Substitutions in a minibinder against UPF0398 protein OB1025

The target was the bacterial UPF0398 protein OB1025.

Target sequence: MKILMVTGYKPMELNIFKEDDSRIQFIKASIEKRVREFLEEGLEWVIISGQMGVELWAADVVMELKEEYPVQLGVFPPFENQDGRWPDALKEKYEELTMTADFFKPIYKGDYQGPYQFRTKDMWLIDKSDACLLLMDEEFPGSTKYFYDTLQKTAKDYPVFTITPQDIDDVVEDLRMQDPHYWD

Starting binder sequence: SDSDDSDEDKARVEAILQQAYPDVKASGEDPEFVALELLSSSEFKNEPAYRYFMKLLKELKVILAAEKAQ

Computed backbone of the complex, before any changes:
Amino acid sequence: MKILMVTGYKPMELNIFKEDDSRIQFIKASIEKRVREFLEEGLEWVIISGQMGVELWAADVVMELKEEYPVQLGVFPPFENQDGRWPDALKEKYEELTMTADFFKPIYKGDYQGPYQFRTKDMWLIDKSDACLLLMDEEFPGSTKYFYDTLQKTAKDYPVFTITPQDIDDVVEDLRMQDPHYWD
Amino acid sequence: SDSDDSDEDKARVEAILQQAYPDVKASGEDPEFVALELLSSSEFKNEPAYRYFMKLLKELKVILAAEKAQ
Repeated sequence: MKILMVTGYKPMELNIFKEDDSRIQFIKASIEKRVREFLEEGLEWVIISGQMGVELWAADVVMELKEEYPVQLGVFPPFENQDGRWPDALKEKYEELTMTADFFKPIYKGDYQGPYQFRTKDMWLIDKSDACLLLMDEEFPGSTKYFYDTLQKTAKDYPVFTITPQDIDDVVEDLRMQDPHYWD
Repeated sequence: SDSDDSDEDKARVEAILQQAYPDVKASGEDPEFVALELLSSSEFKNEPAYRYFMKLLKELKVILAAEKAQ
């Protein structure tokens, strides 16, 4: 696989309301483990919409991995003002990402006009990638069920690799067992 | 000040749903999809605010279902 789409929940869907919530580090470590495995298998690009939560956390991971791998990051928001209502701190992080990503292009010129733009964005990302890495909790599908709805409409034979709450717990414990001070 | 923060959180949540309602009506999309895509972290300082959003979203679904049955 050469191009990986990454998506998942917004922070509030995970009950994460603060930027220093320790669960963010755990999620990032889980994303990093999976992305490293794909990079060792020939991954070249990670693509995201730049949505808050899992996608921005994945962007942080990819930027760190650029120190070790020639991985590239593409950011494709559904429209130009995706961050228009975001808190100032998150807006600043997003806007810095749009300038530092290897490629940035909104799917639609102009501002939000309707829900069809979110569907087209998902279809476009699925079309341009070889697989998806999806953070998903089967007990609380939330926004992830709409990703699957869109995937089914594309008729694409498309692998979806999941990160579950158990996968995150396993990664955290594995890293702690390798280095008891890893999470200090 | 907790009461003032709670009232402000409720107003933000209600604004999201007020924005979603016309879009759902025009598009025929699932109201949960539209609302979740429009979410901003500034609308939710804590879990009670998010739970309030989910409650109102369920109420909106009932209203829209009733409108379609007419």

All structures and changes in binding described here were predicted by a computational model, and none was measured.

The first step was D23W, in the binder's first helix, where the aspartate hydrogen-bonded to target Y112 and lay against both Y112 and P115. The predicted effect was strongly negative, and the starting design remained the running best. The variant could not be placed on the target with confidence. Probably the indole was too bulky for a site suited to a small hydrogen-bond acceptor.

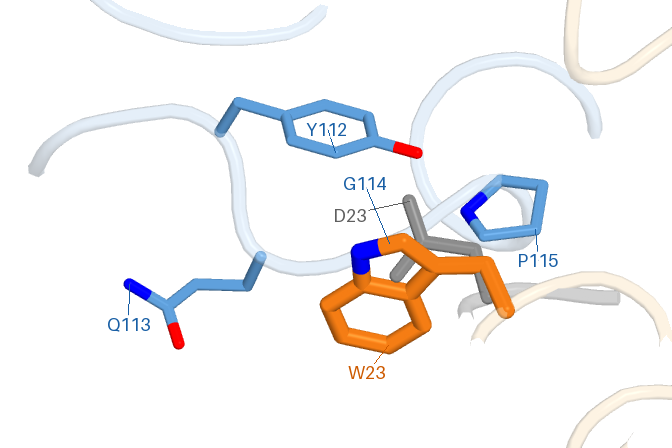
D23W, with the old side chain in gray, the new one in orange, and target Y112, Q113, G114 and P115 in blue. These views use one predicted model apiece and draw its polar contacts as dashes; the text goes by what most predictions agree on, which may be fewer bonds.

In the second helix, L38W replaced a leucine resting against target Y112 and F118. Predicted affinity was about the same, so the leucine stayed. The tryptophan kept both aromatic partners and reached target R85, but binder L39 lost touch with target M12. Gains and losses may have cancelled.

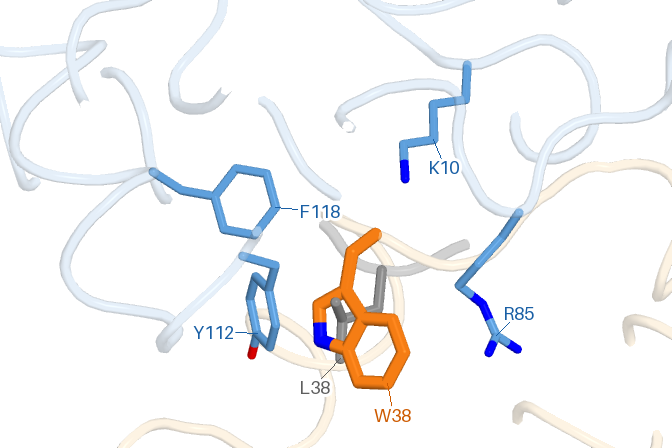
L38W beside target K10, R85, Y112 and F118.

The substitution E29I fell in the loop before the second helix, where the glutamate formed a salt bridge with target R119. It was expected to reduce affinity sharply and was dropped. No reliable binding arrangement emerged, which left open whether the lost charge or the branched, nonpolar replacement was responsible.

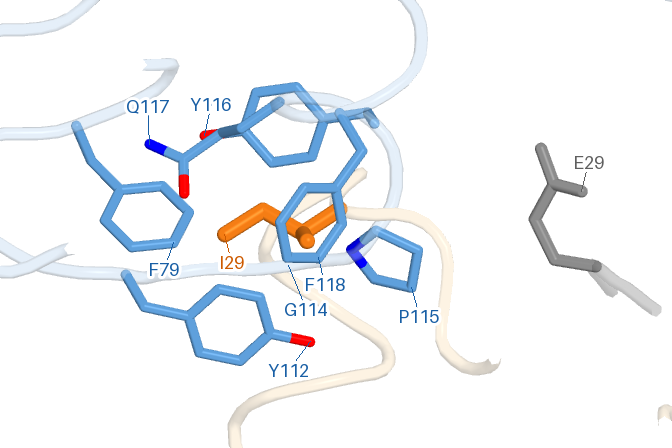
E29I laid onto the earlier design's pose, near target Y112, P115, Y116 and F118.

Next came I16E, at a first-helix position with no consistent target contact. The predicted effect was neutral, and the substitution was not kept. The glutamate did form a salt bridge with target R85, but such pairs often barely repay the cost of shedding water, which may have been the case here.

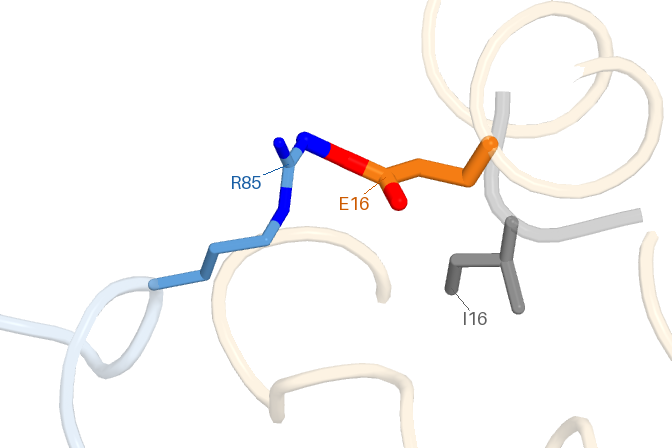
I16E with target R85.

With E29Q, the glutamate paired with target R119 became its uncharged amide. Modelled affinity hardly moved, and the running best stood. The glutamine lay against target P115 and the salt bridge was gone, as was another between binder E32 and target K145. The charge at binder position 29 thus seemed dispensable, suggesting that isoleucine had suffered from its shape or lack of polarity.

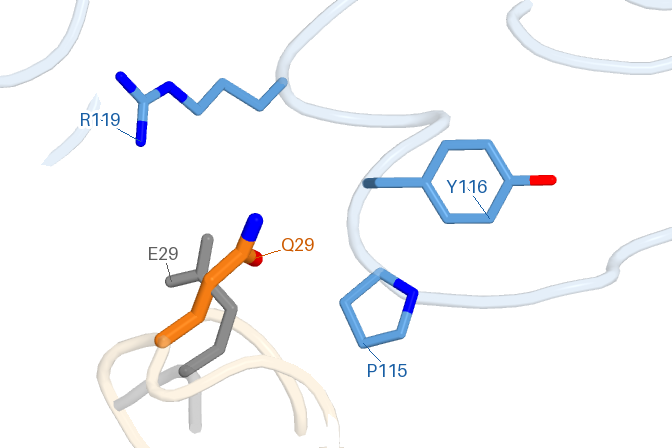
E29Q near target P115, Y116 and R119.

In the loop after the second helix, K45L replaced a lysine that only grazed target F17. This was expected to enhance affinity greatly, and the variant became the running best. The leucine settled against target M12 and the binder shifted, so that its S40 met target K10 and made a backbone hydrogen bond to target W86, while its Y50 left target E13. A nonpolar side chain probably suited the methionine's surroundings better than a charged one, though the shift may also have contributed.

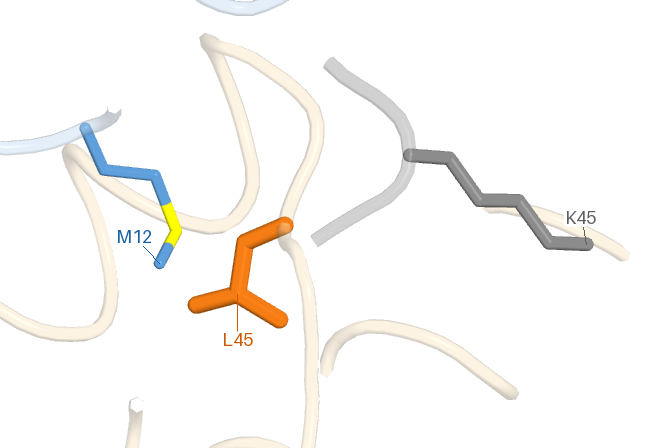
K45L with target M12, the old binder laid onto the new pose.

The substitution E47P changed a third-helix glutamate that leaned on target F17. Its predicted effect was negative, so the glutamate stayed. Proline still touched F17, and the contacts offered no explanation. Its rigid ring and missing amide hydrogen may have disturbed the local backbone.

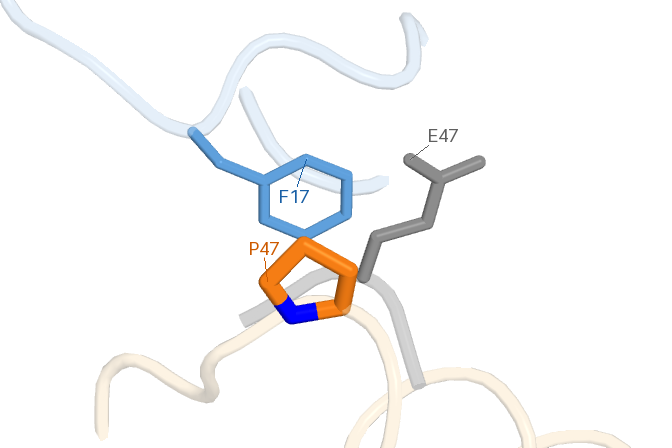
E47P next to target F17.

Near the binder's N terminus, D5V altered a loop residue with no lasting contact with the target. The predicted effect was positive, and the substitution joined K45L in the running best. Valine made no lasting contact either, so the interface did not account for the gain.

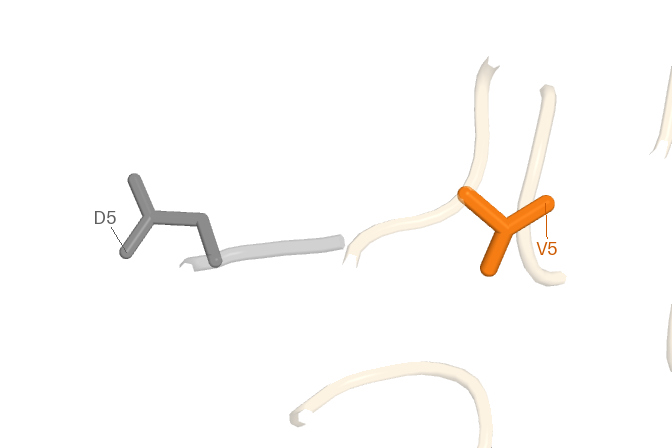
D5V, the old binder laid onto the new pose, with no target residue near enough to draw.

The next step, F44P, replaced a loop phenylalanine nestled among target P11, M12, F17, M52 and P87. Affinity was predicted to stay much the same, and the phenylalanine was retained. Proline held only M52 and P87, but hydrogen bonds appeared between binder E32 and target Y146 and between the backbones of binder E43 and target R85. These may have offset the lost nonpolar contact.

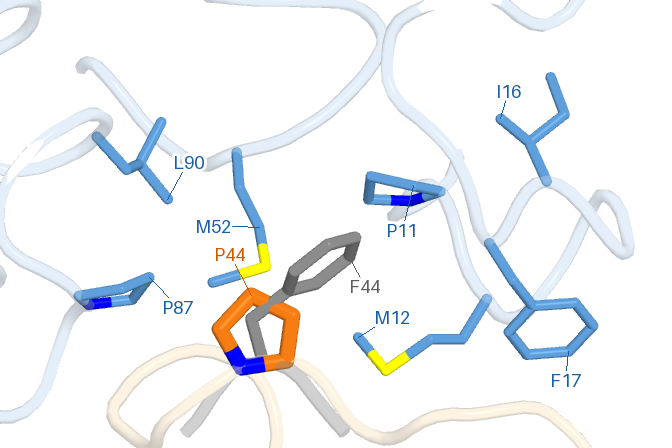
F44P among target P11, M12, F17, M52 and P87.

Back in the second helix, F33Y added a hydroxyl to a ring lying against target F118, R119 and Y146. With no appreciable change in predicted affinity, it was set aside. The tyrosine stayed against R119 and Y146 and hydrogen-bonded to the R119 backbone but gave up F118, apparently an even trade.

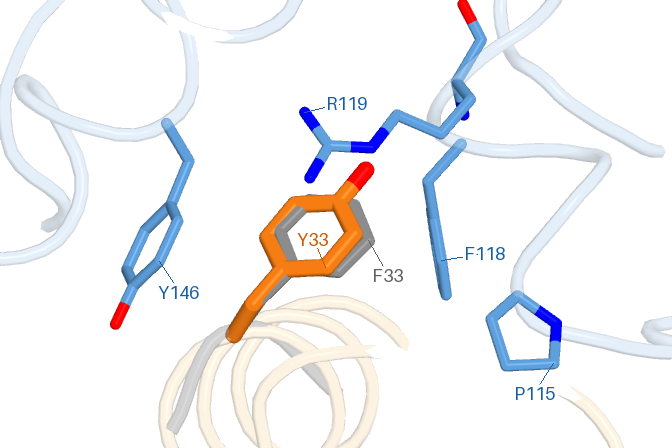
F33Y with target P115, F118, R119 and Y146.

One helical turn along, E37L removed a glutamate that formed a salt bridge with target K10 and touched target F118. The substitution was expected to reduce affinity and was not kept. Leucine made broader contact, with target Y112, P115 and F118, but this probably could not make up for losing a polar partner for K10.

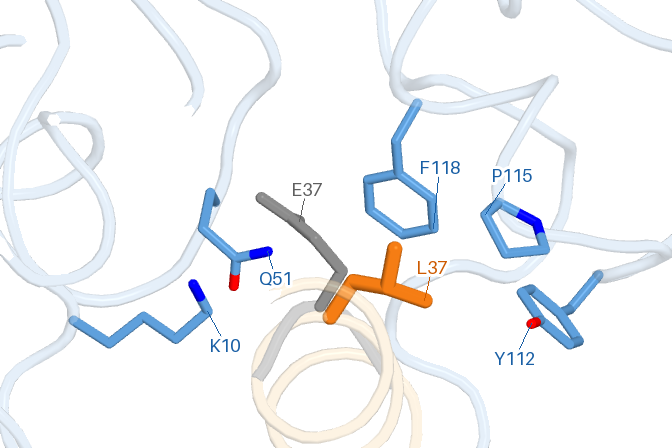
E37L amid target K10, Q51, Y112, P115 and F118.

The substitution E32I replaced a second-helix glutamate that, in the running best, simply rested against target Y146. A large drop in affinity was predicted, and the glutamate stayed. Isoleucine touched the same tyrosine, while binder E29 lost its packing against target R119. Such small changes hardly explained the size of the effect. The carboxylate may have mattered because it could reach target Y146 and K145 through polar interactions, as it had in the starting design.

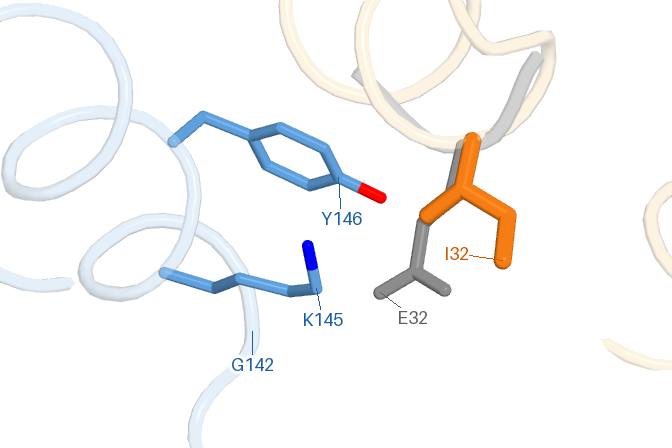
E32I near target G142, K145 and Y146.

With L38I, a leucine now touching only target Y112 was exchanged for its isomer. The predicted effect was negligible, leaving the running best unchanged. Isoleucine kept that contact and binder Q19 also reached Y112, while binder S40 lost target Q51. Taken with the tryptophan result, this suggested a position tolerant of varied hydrophobic shapes.

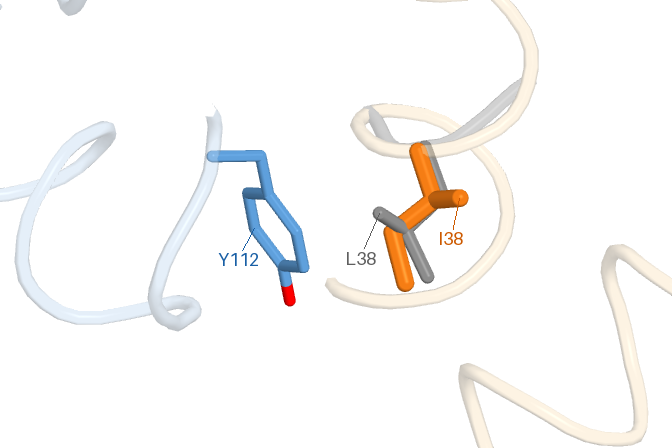
L38I beside target Y112.

In the third helix, Y50N replaced a tyrosine lying against target M12 and F17. Here the predicted effect was negative, and the tyrosine was retained. Asparagine still reached both residues, but binder F44 and L45 each lost contact with M12. The aromatic ring probably helped hold this hydrophobic cluster together.

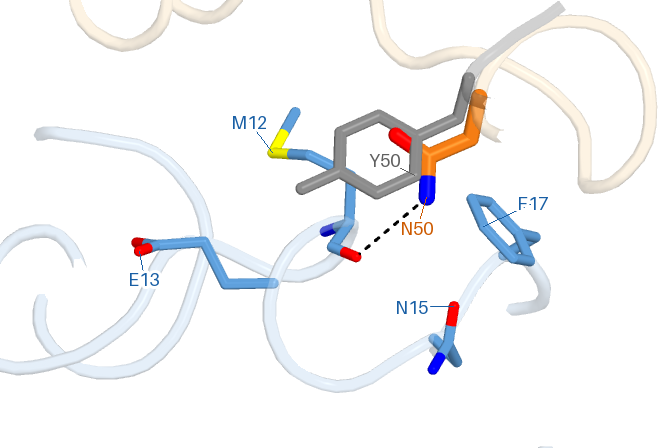
Y50N with target M12, E13, N15 and F17.

The substitution S41I changed a second-helix serine whose only partner was target F118. It was expected to enhance affinity and was carried into the running best. Isoleucine reached target F79, Q82 and Y112 as well as F118, probably filling a largely aromatic recess too big for serine. Elsewhere, binder E32 gained a hydrogen bond to target Y146, and binder E37 traded its salt bridge with target K10 for a hydrogen bond to target Q51.

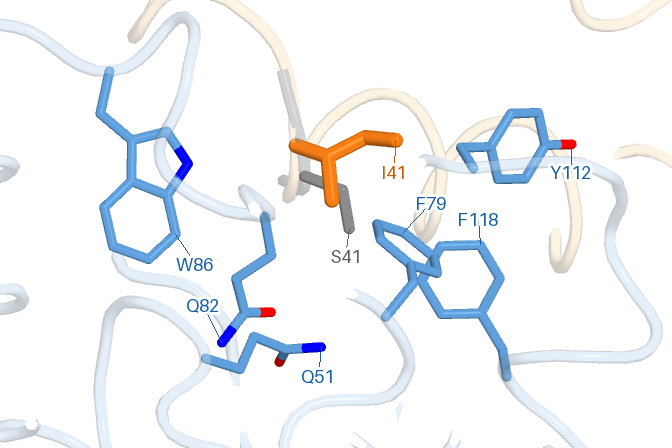
S41I among target Q51, F79, Q82, W86, Y112 and F118.

Then E37D shortened that glutamate, which bonded to target Q51 and lay against target F118. Computed affinity was essentially unchanged, and the substitution was not adopted. Aspartate kept F118 but lost the hydrogen bond, and nearby contacts rearranged. Set against the leucine result, this suggested that an acidic or polar group mattered more here than any particular bond.

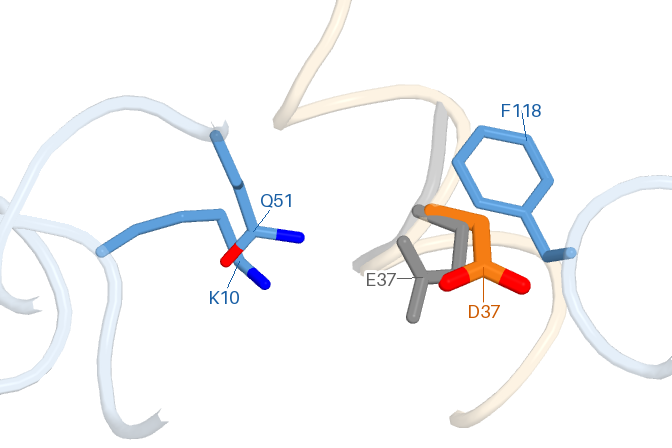
E37D near target K10, Q51 and F118.

With L45I, the branch point moved in the loop residue that sat against target M12. The predicted effect was neutral, so leucine remained. Isoleucine only brushed target M12 and F17, hinting that the earlier gain at this position owed more to replacing lysine with something nonpolar than to an exact fit.

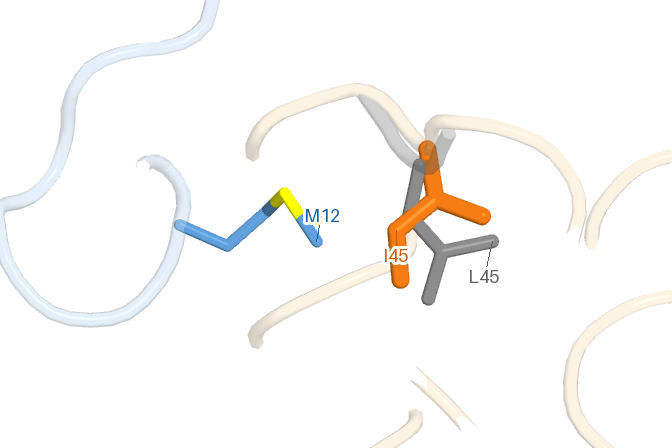
L45I with target M12.

In the first helix, A11K replaced an alanine that had no regular partner on the target. It was expected to leave affinity about where it was, and was not kept. The lysine found no regular partner either, which probably explained the indifference, although binder E37 regained its salt bridge with target K10.

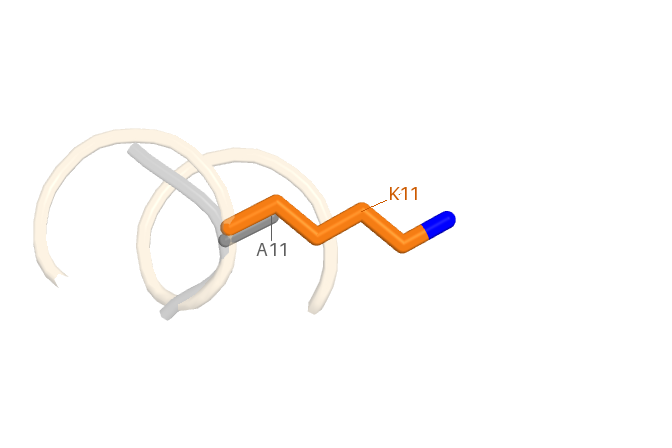
A11K, with no target residue close enough to be shown.

The best design overall carried D5V, S41I and K45L. Its interface was modelled with confidence, and its predicted affinity was far above that of the start.

Final binder sequence: SDSDVSDEDKARVEAILQQAYPDVKASGEDPEFVALELLSISEFLNEPAYRYFMKLLKELKVILAAEKAQ

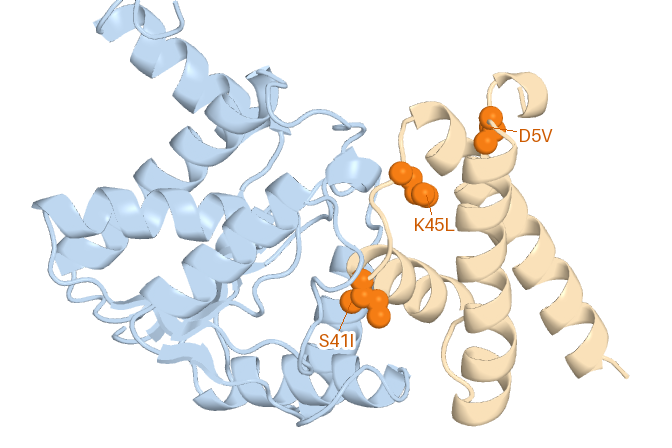
The final complex, with the target in pale blue, the binder in pale orange and the side chains that differ from the start as orange spheres.

Against this target, the predictions favored a binder that covered two nonpolar patches. At target M12 and F17, they preferred leucine or isoleucine over lysine at binder position 45, supported by the aromatic ring of binder Y50. At target F79, Y112 and F118, they preferred isoleucine over serine at binder position 41. Binder positions 33, 38 and 44 also lined the interface but tolerated the aromatic or nonpolar replacements tried. Valine at binder position 5 was favored for no visible reason.

Around those patches, the predictions favored keeping the binder polar: a small aspartate at 23 facing target Y112, glutamate or glutamine at 29 near target R119 and P115, glutamate at 32 beside target Y146, and an acid at 37 near target K10 and Q51. They argued against bulky hydrophobic residues at those positions, proline at 47 and a small polar residue at 50, and an added salt bridge or hydrogen bond was not by itself enough to raise predicted affinity.